# Substitutions in an antibody Fv against a Bacilli fibronectin type-III domain-containing protein

Target, a fibronectin type-III domain-containing protein from Bacilli (possibly a single domain): MLKLHPNAPQKPAIPTNLTGTTTVTQANLTWDDAAGATNYSIYRDGEKVGDSAIASYKDTNLTADTEYSYQVTATNESGESDKSTELKLKTSAGSGK

Starting heavy and light variable domains, each numbered sequentially: VH: DVQLQESGPGLVKPSQSLSLTCSVTGYSDDFPYARNWIRQFPGNKLEWMGYITPKGKTYYNPSLKNRVSITRDTSKNQFFLKLNSVTAEDTARYYCTRSNTQETYWGQGTLVTVSA VL: DIVMTQSQKFMSTSVGDRVSITCKASQNKVFVLAWYQQKPGQSPKLLIYSTNFRRTGVPDRFTGSGSGTDFTLTINNMKSEDLADYFCQQLNASSQTFGAGTKLELK

Here is the predicted structure of the unmutated complex.
């Protein structure tokens, strides 16, 4: 079977520069747009938690004072990219009441 | 409350450029929403014109990309539309929006008429 | 580019009816599908995101469904305040496309 030319449809590039900030119960993620992506998938601690049409995602309902590991993939009609480098974020402590 | 407000000339002559400003007021988090321009023609058809991503990359509707540019000034919490070489077919109500997959904030829109 | 077709421009309905508004994509490439409501003199308002999730504050009589190329907004127990234009929208990372709209009218 012959390999396709470089201009054939291909999976998107792996998302890069995943960064984020946290609140007590939320994590706010951004990354660089991946060439060829039509959408992105967000993984938290290895499990998919959401999708996004833009290069950002707001994760909600997190536990306070807790570390989470995030990765992002890009997807198009030809498939899903490999996962990005992990980003570890820790939510803020809850109220000290 | 976050509010978006479009501003700019309401009348533009054919062959000239249309320039609009979207000003965001009120408290906003700096959550990285996409910033869009969307227009609504007479007869209610909606057309997405383009957006600028949270990281500053621009995407345009292919039917318009050679005439449209979107820019931003994050220090003033503003973003801008320029549409070159307008014709009467560009007469529409122009909206600015901030969006992610789960939320969309719309301005009230500004009517732009292209007429000699 | 993906064309979103709402085949009915107008739909006649009565208070209490179950109403289904359809939206068909020209290609099986829709990732995010949204529904908007627009009343006269107002900006469009998001009702449904990601095919079937209601935005906060939207009554549970509004439901979204569909997959692939065929999507539906259903209004159960139609109320007079639901008379409006309804638009579907597909979104992906590089492009967004709206349907032409469906106007609900009283019979």
């Amino acid at each position: 079977m012959l390999k396709l030319h470089p201009n054939a449809p291909q999976k998107p590039a792996i998302p890069t520069n995943l960064t984020g900030t946290t609140t007590v119960t939320q994590a706010n993620l951004t990354w660089d747009d991946a060439a060829g992506a039509t959408n992105y998938s967000i993984y938290r601690d290895g499990e998919k938690v959401g999708d996004s049409a833009i290069a950002s995602y707001k994760d909600t309902n997190l536990t306070a004072d807790t570390e989470y590991s995030y990765q992002v993939t890009a997807t198009n009609e030809s498939g899903e990219s490999d996962k990005s480098t992990e980003l570890k974020l820790k939510t803020s402590a809850g109220s000290g009441k | 409350d976050v509010q978006l407000q479009e501003s700019g000339p309401g009348l533009v002559k054919p062959s000239q450029s249309l320039s609009l400003t979207c000003s965001v007021t009120g408290y906003s988090d700096d959550f990285p929403y996409a910033r869009n321009w969307i227009r609504q023609f007479p007869g209610n058809k909606l057309e997405w014109m383009g957006y600028i991503t949270p990281k500053g990359k621009t995407y345009y509707n292919p039917s318009l990309k050679n005439r449209v540019s979107i820019t931003r000034d994050t220090s003033k919490n503003q973003f801008f539309l320029k549409l070159n070489s307008v014709t009467a077919e560009d007469t529409a109500r122009y909206y600015c929006t901030r969006s992610n997959t789960q939320e969309t904030y719309w301005g009230q829109g500004t009517l732009v008429t292209v007429s000699a | 580019d993906i064309v979103m077709t709402q085949s009915q421009k107008f739909m006649s309905t009565s208070v209490g009816d179950r109403v289904s508004i359809t939206c068909k994509a020209s290609q099986n490439k829709v990732f995010v599908l949204a529904w908007y409501q627009q009343k006269p003199g107002q900006s469009p308002k998001l009702l449904i995101y990601s095919t079937n999730f209601r935005r906060t504050g939207v009554p549970d009589r509004f439901t979204g469904s569909g997959s692939g190329t065929d999507f539906t907004l259903t209004i159960n127990n139609m109320k007079s305040e639901d008379l409006a234009d309804y638009f579907c929208q597909q979104l992906n990372a590089s492009s967004q496309t709206f349907g032409a709209g469906t106007k609900l009218e009283l019979k």

All structures and outcomes below were computed, and none was measured in a laboratory.

## Step 1. Light V32I

Light V32, in CDR-L1, only grazed target A53. Taken on its own, V32I appeared to favor predicted binding strongly, and it entered the working design. Isoleucine lay against target N39, D51, S52 and A53, its extra methyl group probably filling space that valine left open. Heavy K55 also gained a salt bridge to target D32.

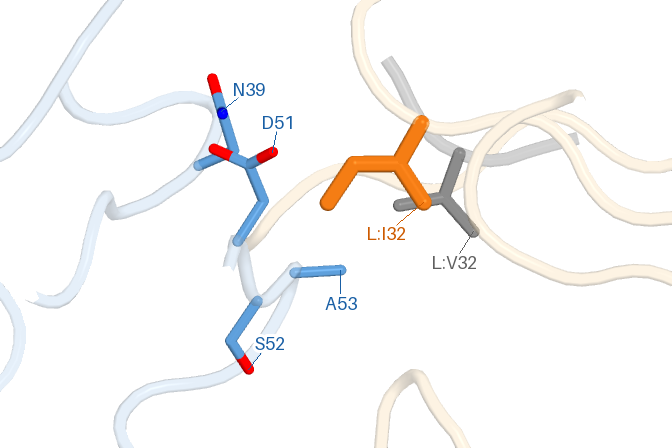
Light V32I with target N39, D51, S52 and A53, showing the old side chain in gray, the new one in orange and target residues in blue. Here and below, any dashes link polar atoms that lie close in one sampled model; the text counts only contacts that most of the models share.

## Step 2. Heavy Y59R

Heavy Y59, in CDR-H2, hydrogen-bonded to target D33. The Y59R variant showed a large loss of predicted affinity and was discarded. Arginine formed a salt bridge with D33, but light F31 and L91 lost target contacts. Charge pairing evidently could not replace the tyrosine, whose ring may have supported the surrounding loops.

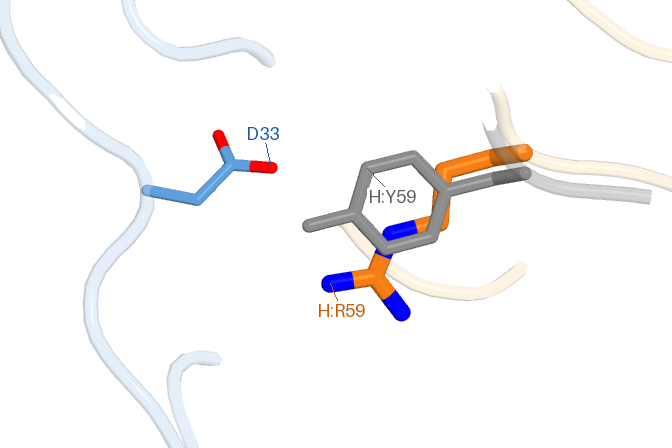
Heavy Y59R with target D33.

## Step 3. Light F31L

Light F31, in CDR-L1, rested against target T38, N39, N76 and E77. For F31L, computed binding was flat, so phenylalanine stayed. Leucine kept no stable contact, but new hydrogen bonds, from the light V30 backbone to target N39 and from light S50 to target D51, may have compensated.

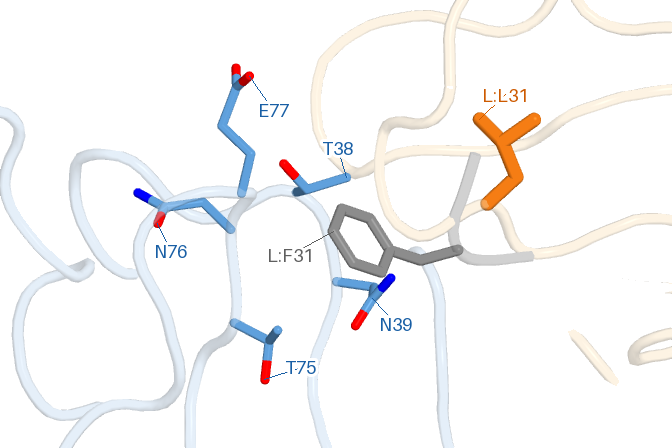
Light F31L with target T38, N39, T75, N76 and E77.

## Step 4. Heavy P54N

Heavy P54, in CDR-H2, made only glancing contact with target S56. The P54N variant was predicted to bind worse and was dropped. Asparagine found no lasting partner, and heavy T101 and E103 lost their bonds to target S52 and K58, respectively. Proline's rigidity may have mattered more than its contact.

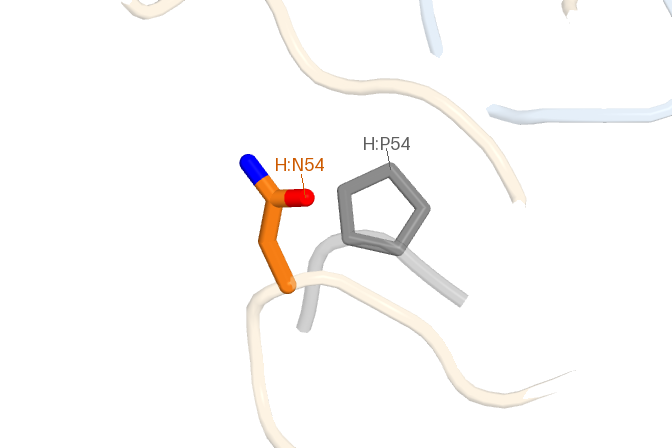
Heavy P54N, with the old binder laid onto the new pose and no target residue near enough to draw.

## Step 5. Light F31G

This substitution removed the CDR-L1 ring that met target T38, N39, N76 and E77. The variant was modelled as a worse binder than the working design and was set aside. Glycine only brushed T38 and N39, while light I32 lost target N39 and light L91 lost target A53. Since leucine had been tolerated, the loop probably needed some bulk or backbone restraint here.

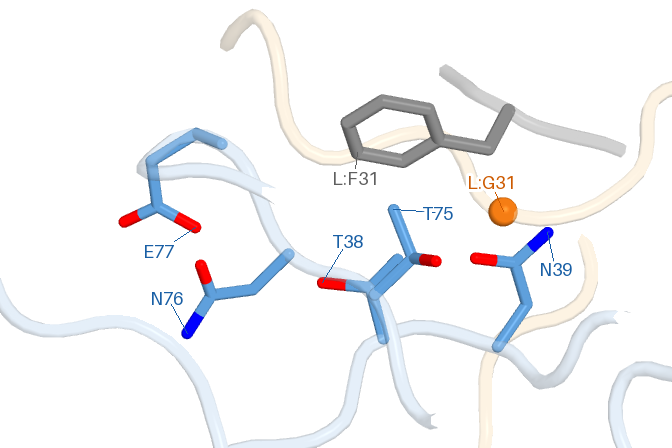
Light F31G with target T38, N39, T75, N76 and E77.

## Step 6. Heavy A34L

Heavy A34, in CDR-H1, sat against target I54. A34L appeared to disfavor predicted binding strongly and was rejected. The complex could not be modelled reliably, so no new contacts could be assigned. The space beside I54 may have been too tight for leucine.

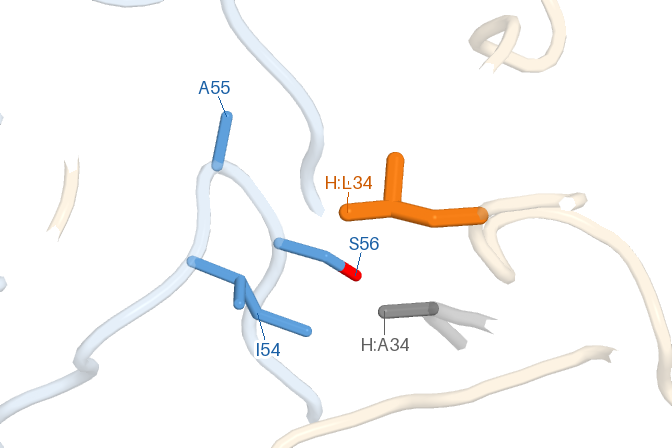
Heavy A34L with target I54, A55 and S56.

## Step 7. Heavy Y51K

Heavy Y51, in CDR-H2, also leaned on target I54. Y51K brought a loss of predicted affinity and was not kept. Lysine hydrogen-bonded to the backbone of target T38 and A53, but the binder shifted, separating heavy A34 from I54 and breaking the salt bridge between heavy K55 and target D32. A flexible, charged chain was probably a poor replacement for a ring beside isoleucine.

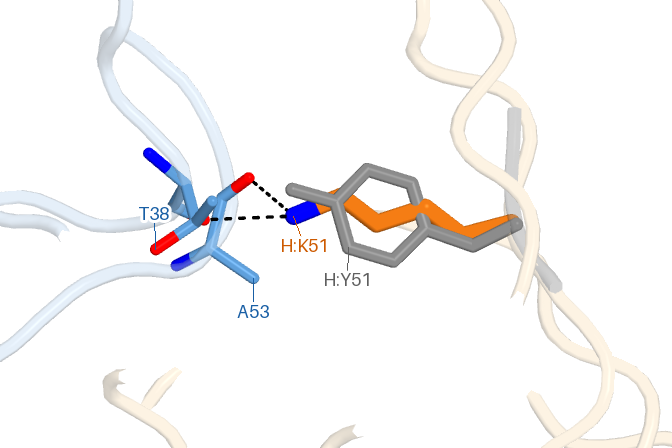
Heavy Y51K with target T38 and A53, the old binder laid onto the new pose.

## Step 8. Heavy F31Y

Heavy F31, in CDR-H1, lightly touched target N28 in this model. With F31Y, computed binding was essentially level, and the working design was unchanged. Tyrosine contacted target N28, S56, Y57 and K58 and hydrogen-bonded to S56 and Y57. These additions did not explain the neutral result.

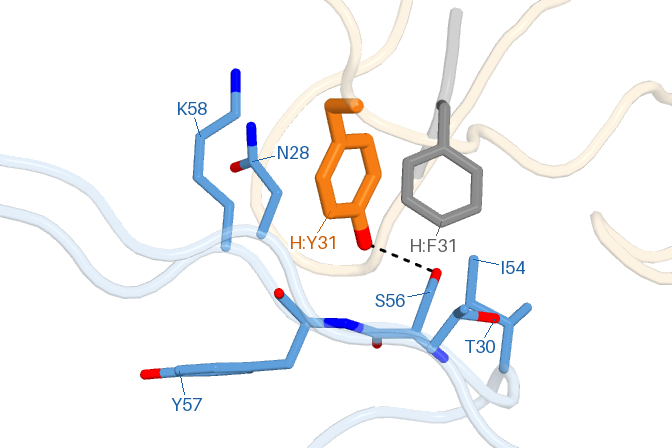
Heavy F31Y with target N28, T30, I54, S56, Y57 and K58.

## Step 9. Heavy K55L

Heavy K55, in CDR-H2, lay along target T30 and formed a salt bridge with target D32. The K55L variant was expected to bind worse, so lysine remained. Leucine held neither contact, probably because it lacked both the reach and the positive charge.

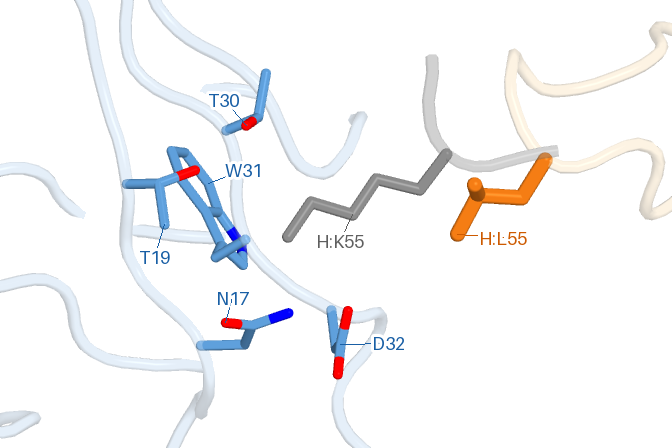
Heavy K55L with target N17, T19, T30, W31 and D32.

## Step 10. Heavy Y51P

Proline replaced the CDR-H2 tyrosine that abutted target I54. The variant was a worse predicted binder than the working design and was abandoned. Proline did not engage the target, and although heavy K57 gained a salt bridge to target D33, heavy Y59 lost its hydrogen bond there. As with lysine, losing the ring against I54 was a plausible cause.

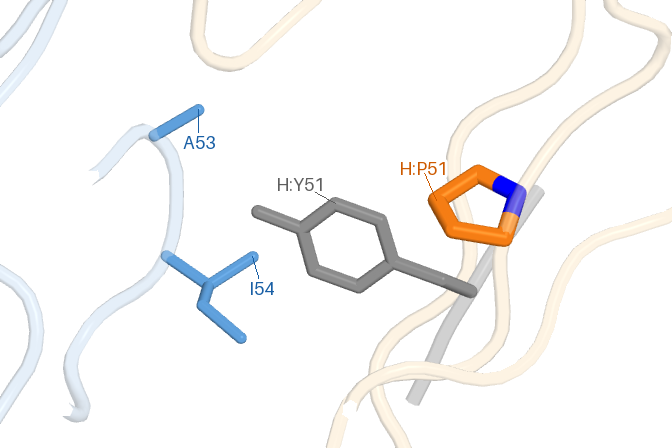
Heavy Y51P with target A53 and I54.

## Step 11. Heavy T101Y

Heavy T101, in CDR-H3, hydrogen-bonded to target S52 and the backbone of target A53. By itself, T101Y appeared to weaken modelled binding and was not adopted. Tyrosine settled against target A53 and I54 without those bonds, and heavy E103 lost its salt bridge to target K58. The site seemed to prefer a small polar group.

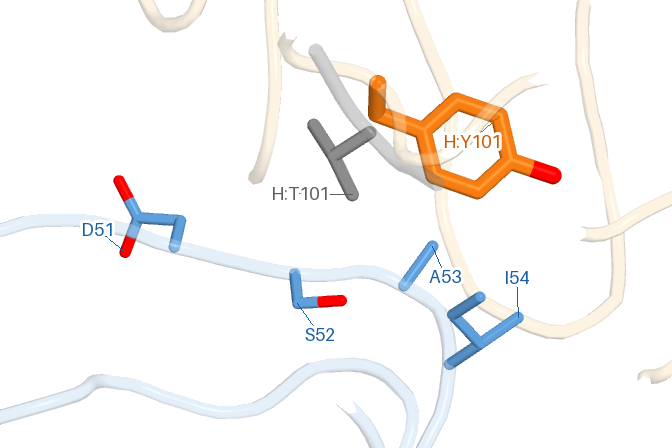
Heavy T101Y with target D51, S52, A53 and I54.

## Step 12. Heavy T101N

Asparagine replaced the same threonine, the partner of target S52 and A53. T101N gave a gain in predicted affinity and joined the working design. Asparagine contacted target Y57 and hydrogen-bonded to the backbone of target K58, although the heavy E103 salt bridge to K58 was again lost. The amide probably reached a backbone partner beyond threonine's range while remaining compact.

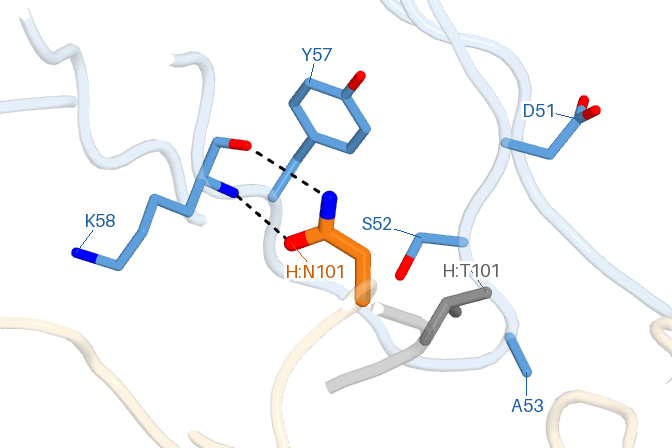
Heavy T101N with target D51, S52, A53, Y57 and K58.

## Step 13. Light V30F

Light V30, in CDR-L1, skimmed target T38, N39 and T75. Computed binding was about unchanged by V30F, and valine was retained. Phenylalanine met target E77, and its backbone hydrogen-bonded to target N39. A ring probably gained little on this polar surface.

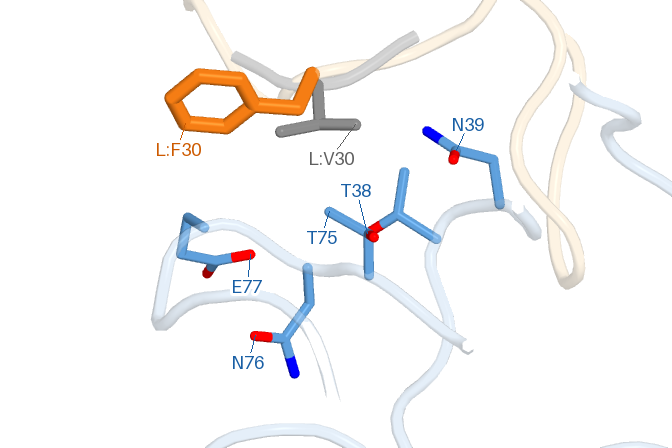
Light V30F with target T38, N39, T75, N76 and E77.

## Step 14. Heavy Y59L

In the current working design, heavy Y59 had only marginal contact with target D33. The Y59L variant was predicted to bind much worse and was discarded. Leucine stayed clear of the target, heavy K55 lost its packing with target T30 and W31, and light A93 lost a backbone hydrogen bond to target A53. Together with Y59R, this suggested that tyrosine helped organize the binding surface.

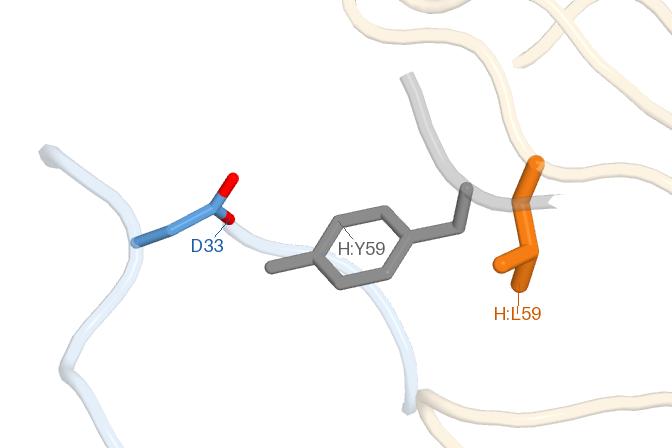
Heavy Y59L with target D33.

## Step 15. Heavy F31S

Heavy F31 now lay across target N28, S56, Y57 and K58. The F31S variant was modelled as binding about as well as the working design, which was kept. Serine made only a hydrogen bond to N28. With tyrosine also neutral, this side chain seemed to contribute little.

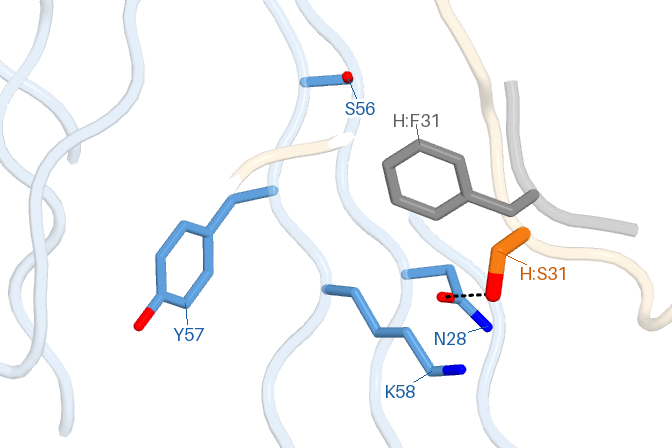
Heavy F31S with target N28, S56, Y57 and K58.

## Step 16. Heavy P32I

Heavy P32, in CDR-H1, touched target T30 and hydrogen-bonded through its backbone to target S56. P32I appeared to favor predicted binding and was carried forward. Isoleucine kept both interactions and added target N28 and K58, probably because its branched chain covered more of these strands. Heavy P54 also met target I54, and heavy E103 regained its salt bridge to K58.

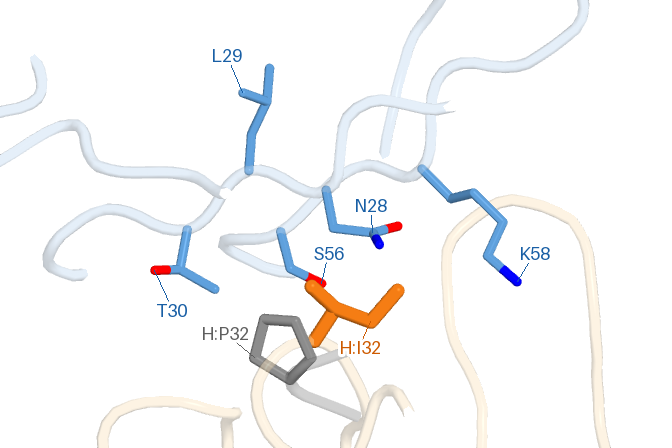
Heavy P32I with target N28, L29, T30, S56 and K58.

## Step 17. Heavy N101F

Heavy N101 contacted target S52 and Y57 and hydrogen-bonded to the backbone of target K58. N101F lowered predicted affinity, so asparagine stayed. Phenylalanine lay against target I54 instead, and light I32 lost target N39. Like tyrosine, it probably sacrificed hydrogen bonding for less useful packing.

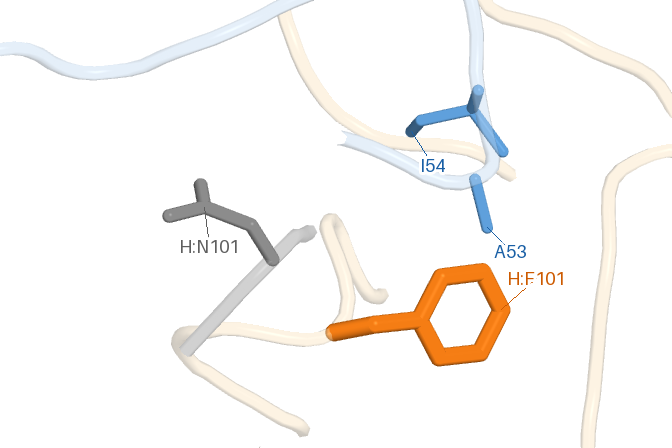
Heavy N101F with target A53 and I54, the old binder laid onto the new pose.

## Final design and target preferences

The best design combined light V32I, heavy T101N and heavy P32I. It had a confidently modelled interface and was predicted to bind far better than the starting design.

Final sequences: VH: DVQLQESGPGLVKPSQSLSLTCSVTGYSDDFIYARNWIRQFPGNKLEWMGYITPKGKTYYNPSLKNRVSITRDTSKNQFFLKLNSVTAEDTARYYCTRSNNQETYWGQGTLVTVSA VL: DIVMTQSQKFMSTSVGDRVSITCKASQNKVFILAWYQQKPGQSPKLLIYSTNFRRTGVPDRFTGSGSGTDFTLTINNMKSEDLADYFCQQLNASSQTFGAGTKLELK

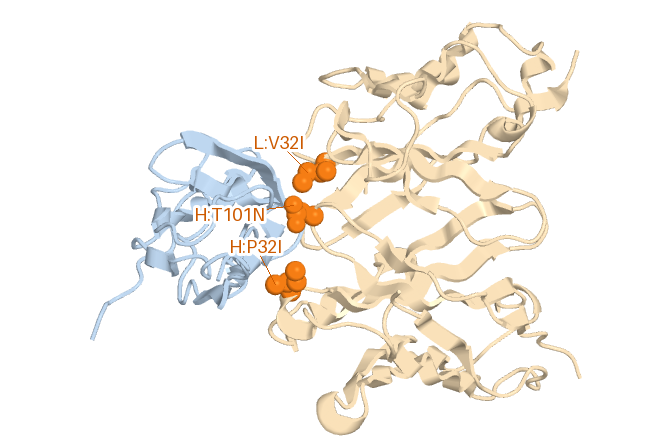
The final complex, with the target in pale blue, the binder in pale orange and side chains that differ from the start as orange spheres.

The predictions favored modest, well-fitted side chains: isoleucine at light 32 against target N39 and D51 to A53, isoleucine at heavy 32 across target N28, T30, S56 and K58, and asparagine at heavy 101 bonding to the target K58 backbone. They also favored keeping small heavy A34 and aromatic heavy Y51 against target I54, positively charged heavy K55 opposite target D32, and heavy P54 and Y59, whose roles may be structural.

Heavy 31 and light 30 tolerated the changes tested, and light 31 accepted leucine but not glycine. The predictions argued against aromatic rings at heavy 101, added bulk at heavy 34, and giving up either CDR-H2 tyrosine tested, even for a new salt bridge or hydrogen bond.